# Designing a minibinder against the ParE toxin

The target is the ParE toxin of the type II toxin-antitoxin system parDE from Chitinophagaceae.

Target sequence: MQINYTTDAFYALIQLVNYIESKNTQGAGLRWLSRFEKFLERKLKSASQIKLCNNIAFQQLNLRCIYFNEWIVAFSVYEDSVLIEALLHKSRISD

Starting binder: MSIAEIIRGIFEILERLARKAFSGEDIEDAEREALEDIEEILERALSPEEARRYFRVVREELEEFLEELRRRRR

Predicted starting complex, target first:
């Protein structure tokens, strides 16, 4: 299963890593990123079995959601790959 | 190359740029070298089209990084 990122998701990820680095000791953001990557690899092995997001707009875009810590990862499933389309803090999303 | 490896490489380059900026090196030359190294990482890891799109995003983040460095120098 190949995991790809849209440019928006890539940007969000870089911004989040930079934010964590600025708020913590050097290397904290990169350690978070390592944990995030391992989480994605584990959870997205069964990506096609994961439900659509609860958020209506994401459902209409046919996006599925998983949660890592405080973060929502919205993605699409393709035949042999997954496309990460958004990464947002759970407080930024409502019904 | 995974997305985590790409981002790690970018941040290592940014850390080197910051050290050069505070050691008195020519910051414009250091910035150009950093962008070239970042572009090389992206081109090695991604298709040409993806590398161009990601590079644009990284350039925007680098500009914010440099503005912060300049602010701290006063």
């Amino acid at each position: 299963m190949q995991i790809n990122y849209t440019t928006d998701a890539f940007y969000a990820l870089i911004q989040l890593v930079n934010y964590i680095e600025s708020k913590n000791t050097q290397g904290a953001g990169l350690r978070w990123l390592s944990r995030f990557e391992k989480f994605l690899e584990r959870k997205l092995k069964s990506a096609s079995q994961i439900k659509l997001c609860n958020n209506i707009a994401f459902q209409q875009l046919n996006l599925r959601c998983i949660y890592f810590n405080e973060w929502i990862v919205a993605f699409s499933v393709y035949e042999d790959s997954v496309l990460i389309e958004a990464l947002l803090h759970k407080s930024r999303i409502s019904d | 190359m995974s997305i985590a490896e790409i981002i790690r490489g970018i941040f290592e380059i940014l850390e080197r740029l910051a050290r050069k900026a505070f050691s008195g090196e020519d910051i414009e030359d250091a910035e150009r070298e950093a962008l070239e190294d970042i572009e090389e990482i992206l081109e090695r890891a991604l298709s040409p089209e993806e590398a161009r799109r990601y590079f644009r995003v990284v350039r925007e983040e680098l500009e914010e990084f440099l503005e912060e460095l300049r602010r701290r120098r006063r």

All structures and binding effects described here are computed predictions, not measurements.

## 1. E15N

Binder Glu15, in helix 1, trades its charge for a shorter amide. The starting design, our first incumbent, has no reliable pose from which to read contacts. Does E15N strengthen its hold on the target?

Prediction: No, binding stays roughly where it was. The candidate cannot be placed reliably either, and the incumbent remains.

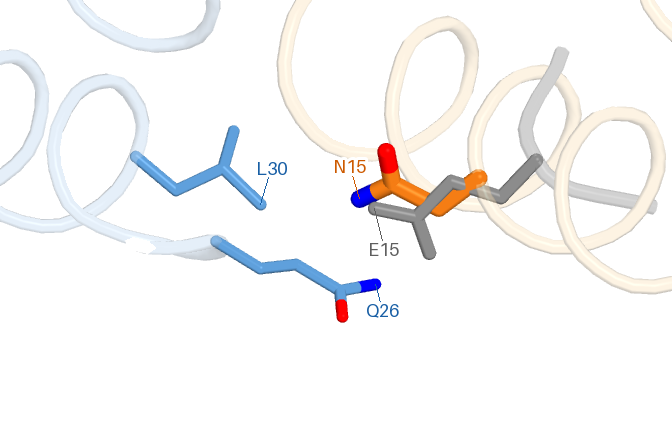
E15N near target Gln26 and Leu30, with the old side chain in gray, the new one in orange and target residues in blue. Only one of the repeated predictions is pictured each time, with dashes for its possible hydrogen bonds; the discussion ignores those that don't recur across predictions.

## 2. F11L/R53I/Y54T/V57I

Binder Phe11 in helix 1 and Arg53, Tyr54 and Val57 in helix 3 have no established partners. Keep, cut, or indifferent?

Prediction: Cut; binding worsens. Two aromatic rings are gone, but with neither pose settled, contacts cannot explain the decline.

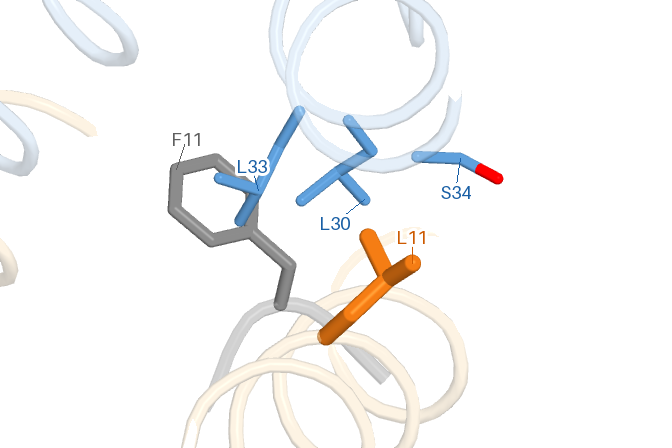
F11L near target Leu30, Leu33 and Ser34, with the old binder overlaid on the new pose.

## 3. Y54F

Binder Tyr54, its contacts unknown, loses only its hydroxyl. Will the target be bound less tightly?

Prediction: No, more tightly, and this candidate becomes the incumbent. A well-defined pose appears, with Phe54 against target Tyr5, Thr7 and Phe10. A purely nonpolar ring may settle here more easily, having no hydroxyl to satisfy.

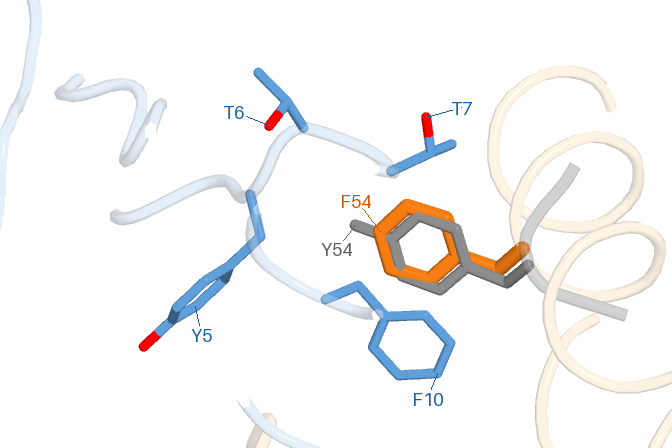
Y54F beside target Tyr5, Thr6, Thr7 and Phe10.

## 4. F54L

Leucine replaces the binder ring that rests on target Tyr5, Thr7 and Phe10. What's the verdict?

Prediction: Unfavorable, with weaker binding and an uncertain pose. Hydrophobicity alone seems insufficient, as branched leucine lacks the ring's broad, flat face. Phe54 stays.

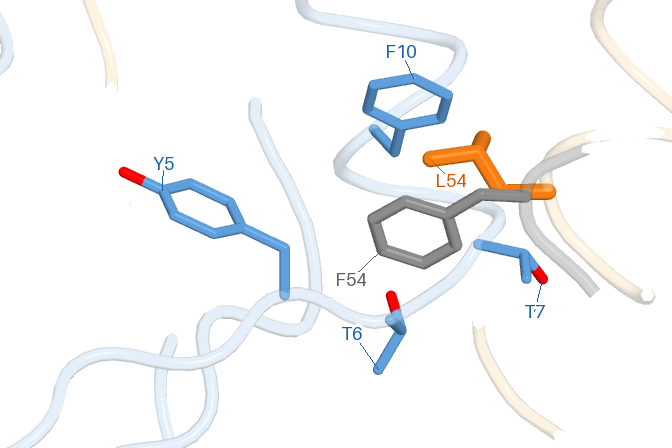
F54L overlaid on the incumbent's pose, near target Tyr5, Thr6, Thr7 and Phe10.

## 5. A4V/I7V/F11L/E50S

In binder helix 1, Ala4 touches target Leu33 and Glu37; Ile7 meets target Phe10, Leu13, Ile14 and Leu33; and Phe11 covers target Ile14, Val17 and Asn18. Binder Glu50, in helix 3, has no lasting partner. How well does this candidate bind?

Prediction: Probably less well than the incumbent, and without a dependable pose. Shrinking positions 7 and 11 may leave gaps over the hydrophobic patch, though no substitution is isolated.

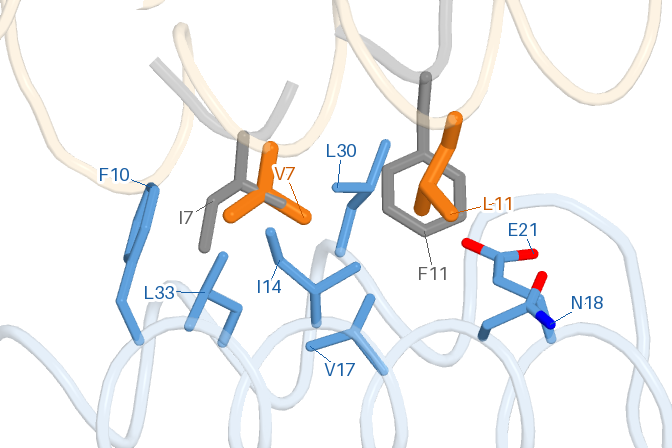
I7V and F11L among target Phe10, Ile14, Val17, Asn18, Glu21, Leu30 and Leu33.

## 6. E15D/F54W/V57S/E61D

Binder Glu15 hydrogen-bonds to target Gln26, and Phe54 occupies its site by target Phe10. In helix 3, Val57 contacts target Phe10 and Tyr11, while Glu61 leans on that tyrosine and hydrogen-bonds to it. Does binding drop?

Prediction: Yes, it drops steeply, and the pose is unresolved. Tryptophan may be too bulky, serine too polar, or the aspartates too short to reach.

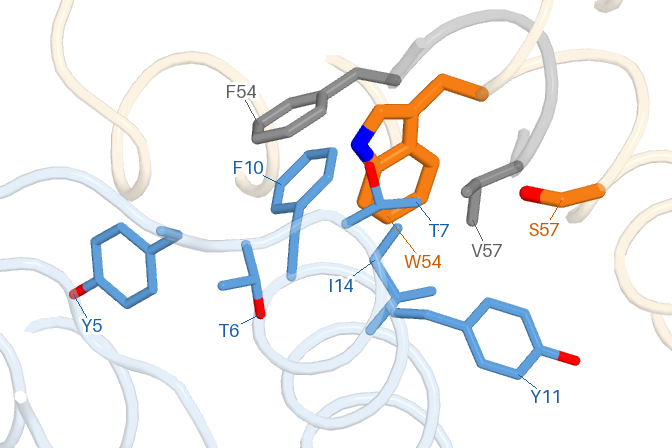
F54W and V57S near target Tyr5, Thr6, Thr7, Phe10, Tyr11 and Ile14.

## 7. A18I/L66A

Neither binder Ala18 in helix 1 nor Leu66 in helix 3 touches the target consistently. Does this pair strengthen binding?

Prediction: No, binding gets much weaker, with no credible placement. Target contacts do not explain this; enlarging one residue and shrinking the other might disturb the binder's own fold.

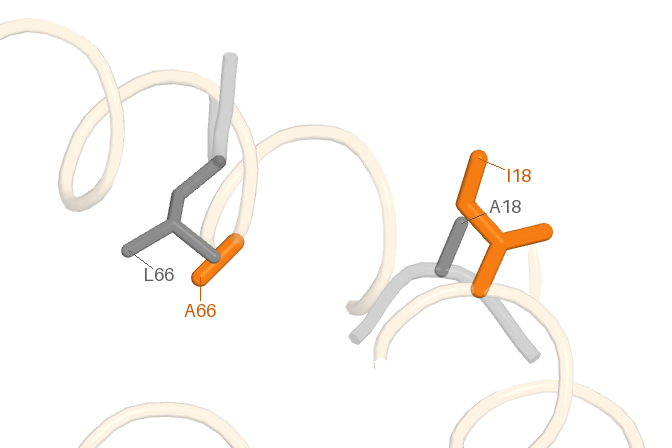
A18I and L66A, with no target residue close enough to draw.

## 8. I6L/E50P

Binder Ile6, in helix 1, grazes target Phe10, and Glu50 makes no regular contact. What's your call: keep, cut, or indifferent?

Prediction: Cut; binding worsens greatly and the pose becomes unclear. Proline lacks a backbone NH and could distort helix 3, but the leucine may also contribute.

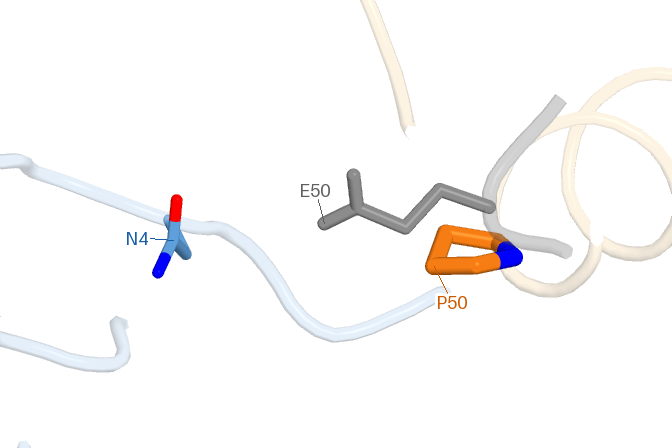
E50P overlaid on the incumbent's pose, near target Asn4.

## 9. I10M/E15I/V57I/E61D

Binder Ile10, in helix 1, brushes target Phe10. Binder Glu15 bonds to target Gln26, Val57 lies on target Phe10 and Tyr11, and Glu61 bonds to that tyrosine. Will the target be bound less tightly?

Prediction: Yes, far less tightly, with no settled pose. Both hydrogen bonds are at risk, and a larger residue 57 might crowd the target's rings.

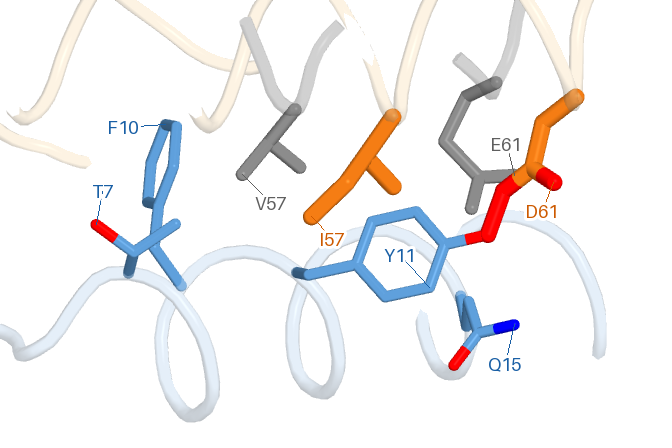
V57I and E61D near target Thr7, Phe10, Tyr11 and Gln15.

## 10. I7L/E15L/R53G/V58F

Binder Ile7 sits in the target's hydrophobic patch, and Glu15 reaches target Gln26. In helix 3, Arg53 rests on target Thr7 and Val58 on target Phe10. What's the binding verdict?

Prediction: Strongly unfavorable, and the docking is uncertain. Glycine tends to loosen helices, while reshaping positions 7 and 58 could spoil the fit around target Phe10.

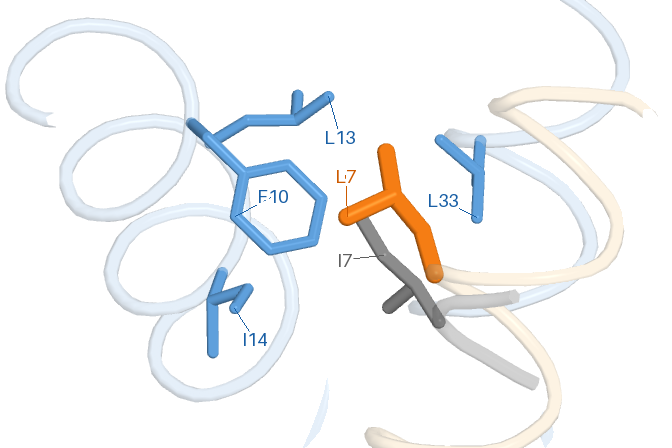
I7L among target Phe10, Leu13, Ile14 and Leu33.

## 11. F11L/E50V/F54K/E61Q

Binder Phe11 covers target Ile14, Val17 and Asn18, Phe54 meets target Tyr5, Thr7 and Phe10, and Glu61 bonds to target Tyr11. Binder Glu50 has no steady partner. How well does the candidate bind?

Prediction: Probably far less well, with no trustworthy pose. Removing both rings and bringing a charge to a largely nonpolar site is a plausible cause.

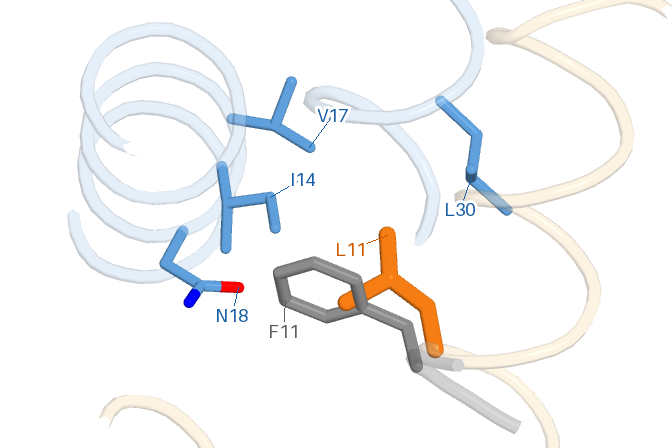
F11L near target Ile14, Val17, Asn18 and Leu30.

## 12. F54D

Aspartate alone replaces the binder's ring against target Tyr5, Thr7 and Phe10. Does binding drop?

Prediction: Yes, sharply, and the pose dissolves. A short carboxylate probably both forfeits the packing and resists being shielded from water. The Y54F design remains the incumbent.

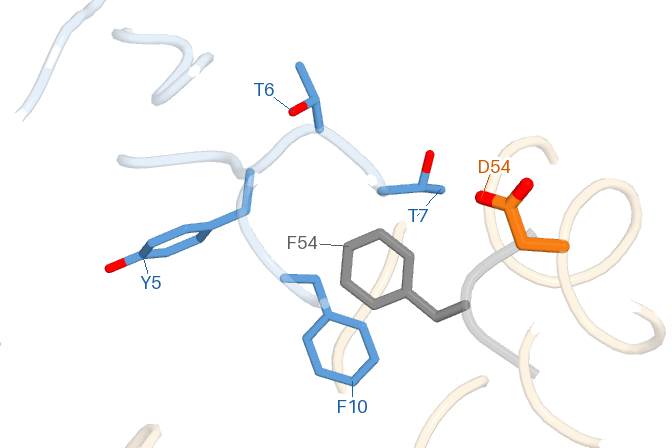
F54D overlaid on the incumbent's pose, near target Tyr5, Thr6, Thr7 and Phe10.

## 13. G9E/F54Y/F65K/L66V

Of these binder residues, only Phe54 regularly touches the target, at Tyr5, Thr7 and Phe10. Gly9 lies in helix 1, and Phe65 and Leu66 in helix 3. Does the set strengthen binding?

Prediction: No, binding stays about level, so the incumbent stands. Tyr54 contacts target Thr7 and Phe10 and hydrogen-bonds to the backbone of target Tyr5, while the other new residues stay clear. Target Leu30 now meets binder Phe11 instead of Arg8.

Tyrosine can therefore fit here, although the starting design also had it and lacked a clear pose. The accompanying substitutions may account for the difference.

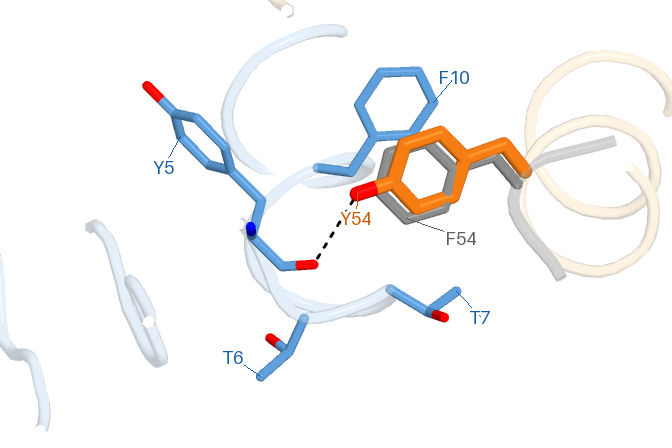
F54Y beside target Tyr5, Thr6, Thr7 and Phe10.

## 14. I10V/F11S/E50H/V57A

Binder Ile10 skims target Phe10, Phe11 lies over target Ile14, Val17 and Asn18, and Val57 meets target Phe10 and Tyr11. Binder Glu50 is unengaged. Keep, cut, or indifferent?

Prediction: Cut; binding worsens severely and no firm pose emerges. Trimming nonpolar side chains on both helices likely removes too much packing surface.

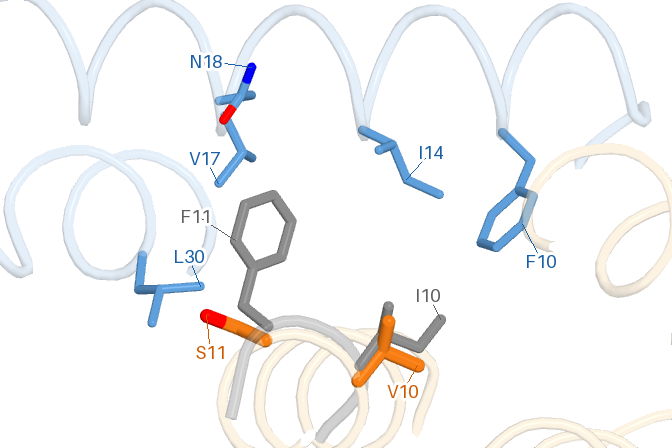
F11S and I10V overlaid on the incumbent's pose, near target Phe10, Ile14, Val17, Asn18 and Leu30.

## 15. R53E/E61H

Binder Arg53 rests on target Thr7, and Glu61 both touches and hydrogen-bonds to target Tyr11. Will the target be bound less tightly?

Prediction: No, far more tightly, giving a new incumbent. Glu53 and His61 preserve those contacts. Binder Glu64 gains a hydrogen bond to target Gln15, and Phe65 settles onto target Tyr11 and Ile14, although binder Ile7 leaves Ile14.

Histidine offers tyrosine both a ring and a polar partner, which may seat helix 3 better. The charge reversal at position 53 could matter just as much.

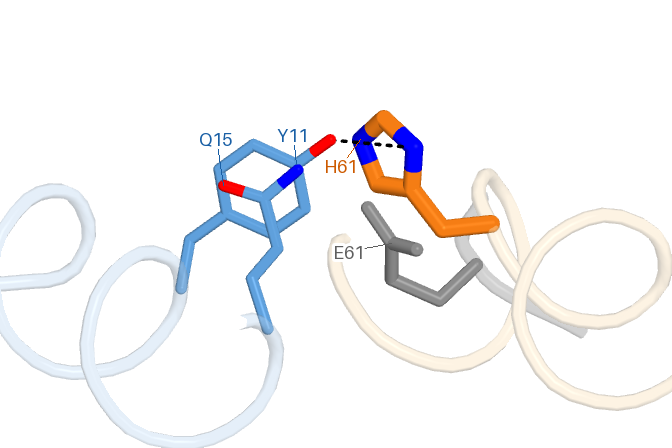
E61H near target Tyr11 and Gln15.

## 16. E15N/F22E/L46Y/F65M

Binder Glu15 now lies near the like-charged target Glu21, and Phe65 contacts target Tyr11 and Ile14. Binder Phe22 in helix 1 and Leu46 in a loop have no stable partners. What's the verdict?

Prediction: Favorable, with stronger binding, and all four carry forward. Asn15 grazes target Gln26 and Tyr46 grazes target Phe10; Glu22 and Met65 make no steady contact. Binder Ile3 shifts from target Leu13 to Glu37, adding a backbone hydrogen bond, and Ile7 regains target Ile14. Binder Ala4 loses target Glu37, and Glu53 loses target Thr7.

Relieving charge repulsion may help, but E15N alone changed little in the starting design, so the credit stays with the group.

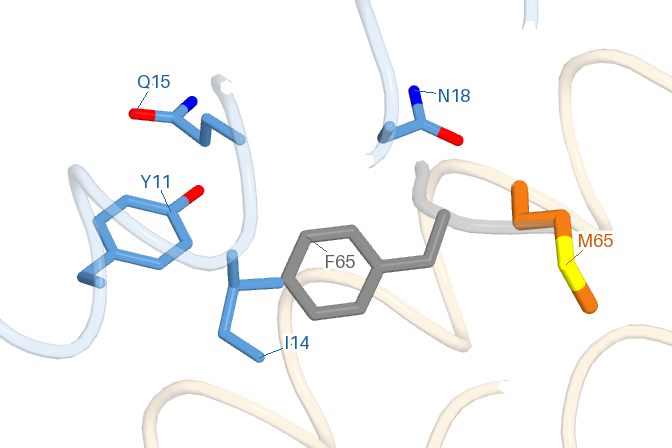
F65M near target Tyr11, Ile14, Gln15 and Asn18.

## 17. I6V/K20R/V58A/M65K

Binder Val58 lies against target Phe10. Ile6 and Lys20 in helix 1 and Met65 in helix 3 currently have no regular contacts. How well does this candidate bind?

Prediction: Probably better than before, and it takes over as incumbent. Val6 meets target Phe10, Ala58 lightly touches target Ile14, and Lys65 hydrogen-bonds to target Asn18. Binder Glu53 returns to target Thr7, while Arg20 stays clear. Smaller side chains may let the helices nestle around target Phe10, with lysine adding a polar link at the edge.

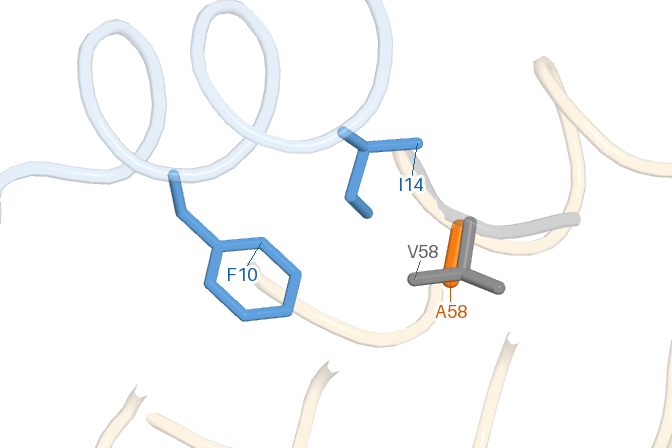
V58A near target Phe10 and Ile14.

## 18. E50Q

Binder Glu50, still without a steady partner, becomes a neutral amide. Does binding drop?

Prediction: No, it holds steady, and the incumbent stays. Gln50 brushes target Tyr5 and Thr7, and binder Phe54 picks up target Tyr5. These additions seem too marginal to matter.

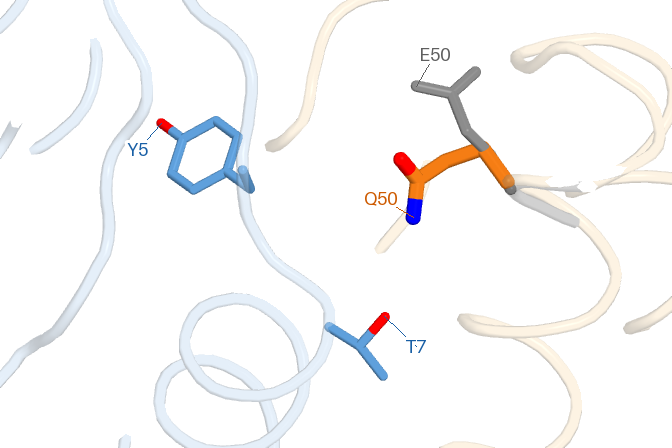
E50Q near target Tyr5 and Thr7.

## 19. V6E/I7M/Y46W/E64H

Binder Val6 contacts target Phe10, which Tyr46 also grazes. Binder Ile7 meets target Phe10, Leu13, Ile14 and Leu33, and Glu64 in helix 3 now hydrogen-bonds to target Tyr11. Does this set strengthen binding?

Prediction: No, binding gets much weaker and the pose is indeterminate. A charge beside target Phe10 and a more flexible residue 7 are plausible causes, though neither is isolated.

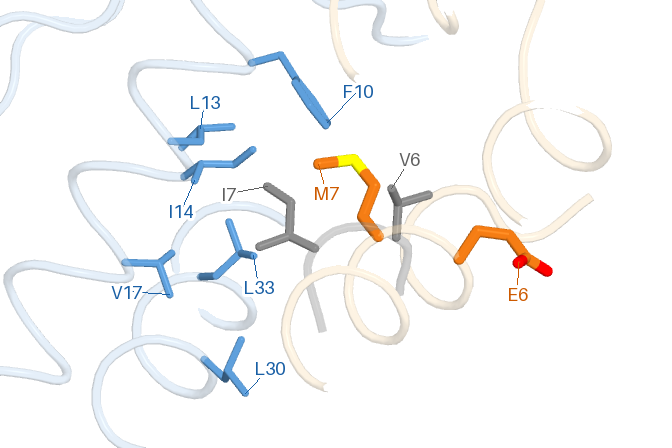
I7M and V6E overlaid on the incumbent's pose, near target Phe10, Leu13, Ile14, Val17, Leu30 and Leu33.

## What the target wants

The best design is candidate 17, which combines I6V/E15N/K20R/F22E/L46Y/R53E/Y54F/V58A/E61H/F65K. It is predicted to bind far better than the start, with a confidently modelled interface.

Final binder: MSIAEVIRGIFEILNRLARRAESGEDIEDAEREALEDIEEILERAYSPEEAREFFRVAREHLEEKLEELRRRRR

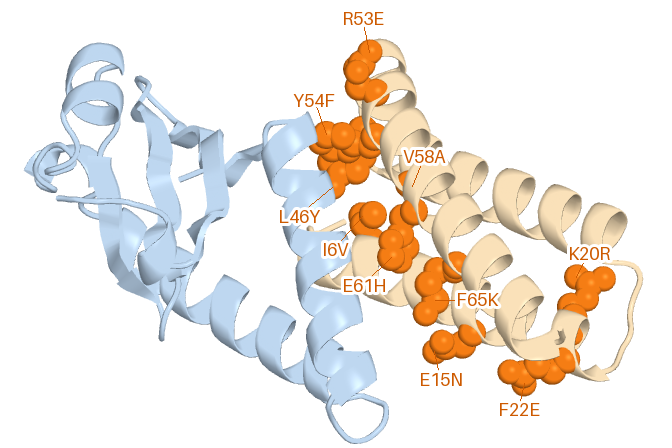
The final complex, with the target in pale blue, the binder in pale orange and side chains that differ from the start as orange spheres.

The predictions favor nonpolar side chains from two helices gathered around target Phe10. In helix 1, binder Ile3, Val6 and Ile7 meet that ring, Ile7 also reaches target Leu13, Ile14 and Leu33, and Phe11 covers target Ile14, Val17 and Asn18. In helix 3, binder Phe54 and Val57 meet target Thr7 and Phe10. The clearest preference is at position 54, for phenylalanine, with tyrosine tolerated in one setting.

At the rim, the predictions favor polar partners: binder Ser2 for target Glu37, Glu64 for target Tyr11, and Lys65 for target Asn18. Binder His61, which arrives with Glu53, ends up against target Ile14 and Asn18.

They disfavor leucine or aspartate at binder position 54. Less certainly, because these substitutions come in groups, they disfavor altering Ile7, Phe11 or Val57, placing a charge at position 6, putting proline or glycine in helix 3, and resizing Ala18 and Leu66 together, even though that pair lies away from the target.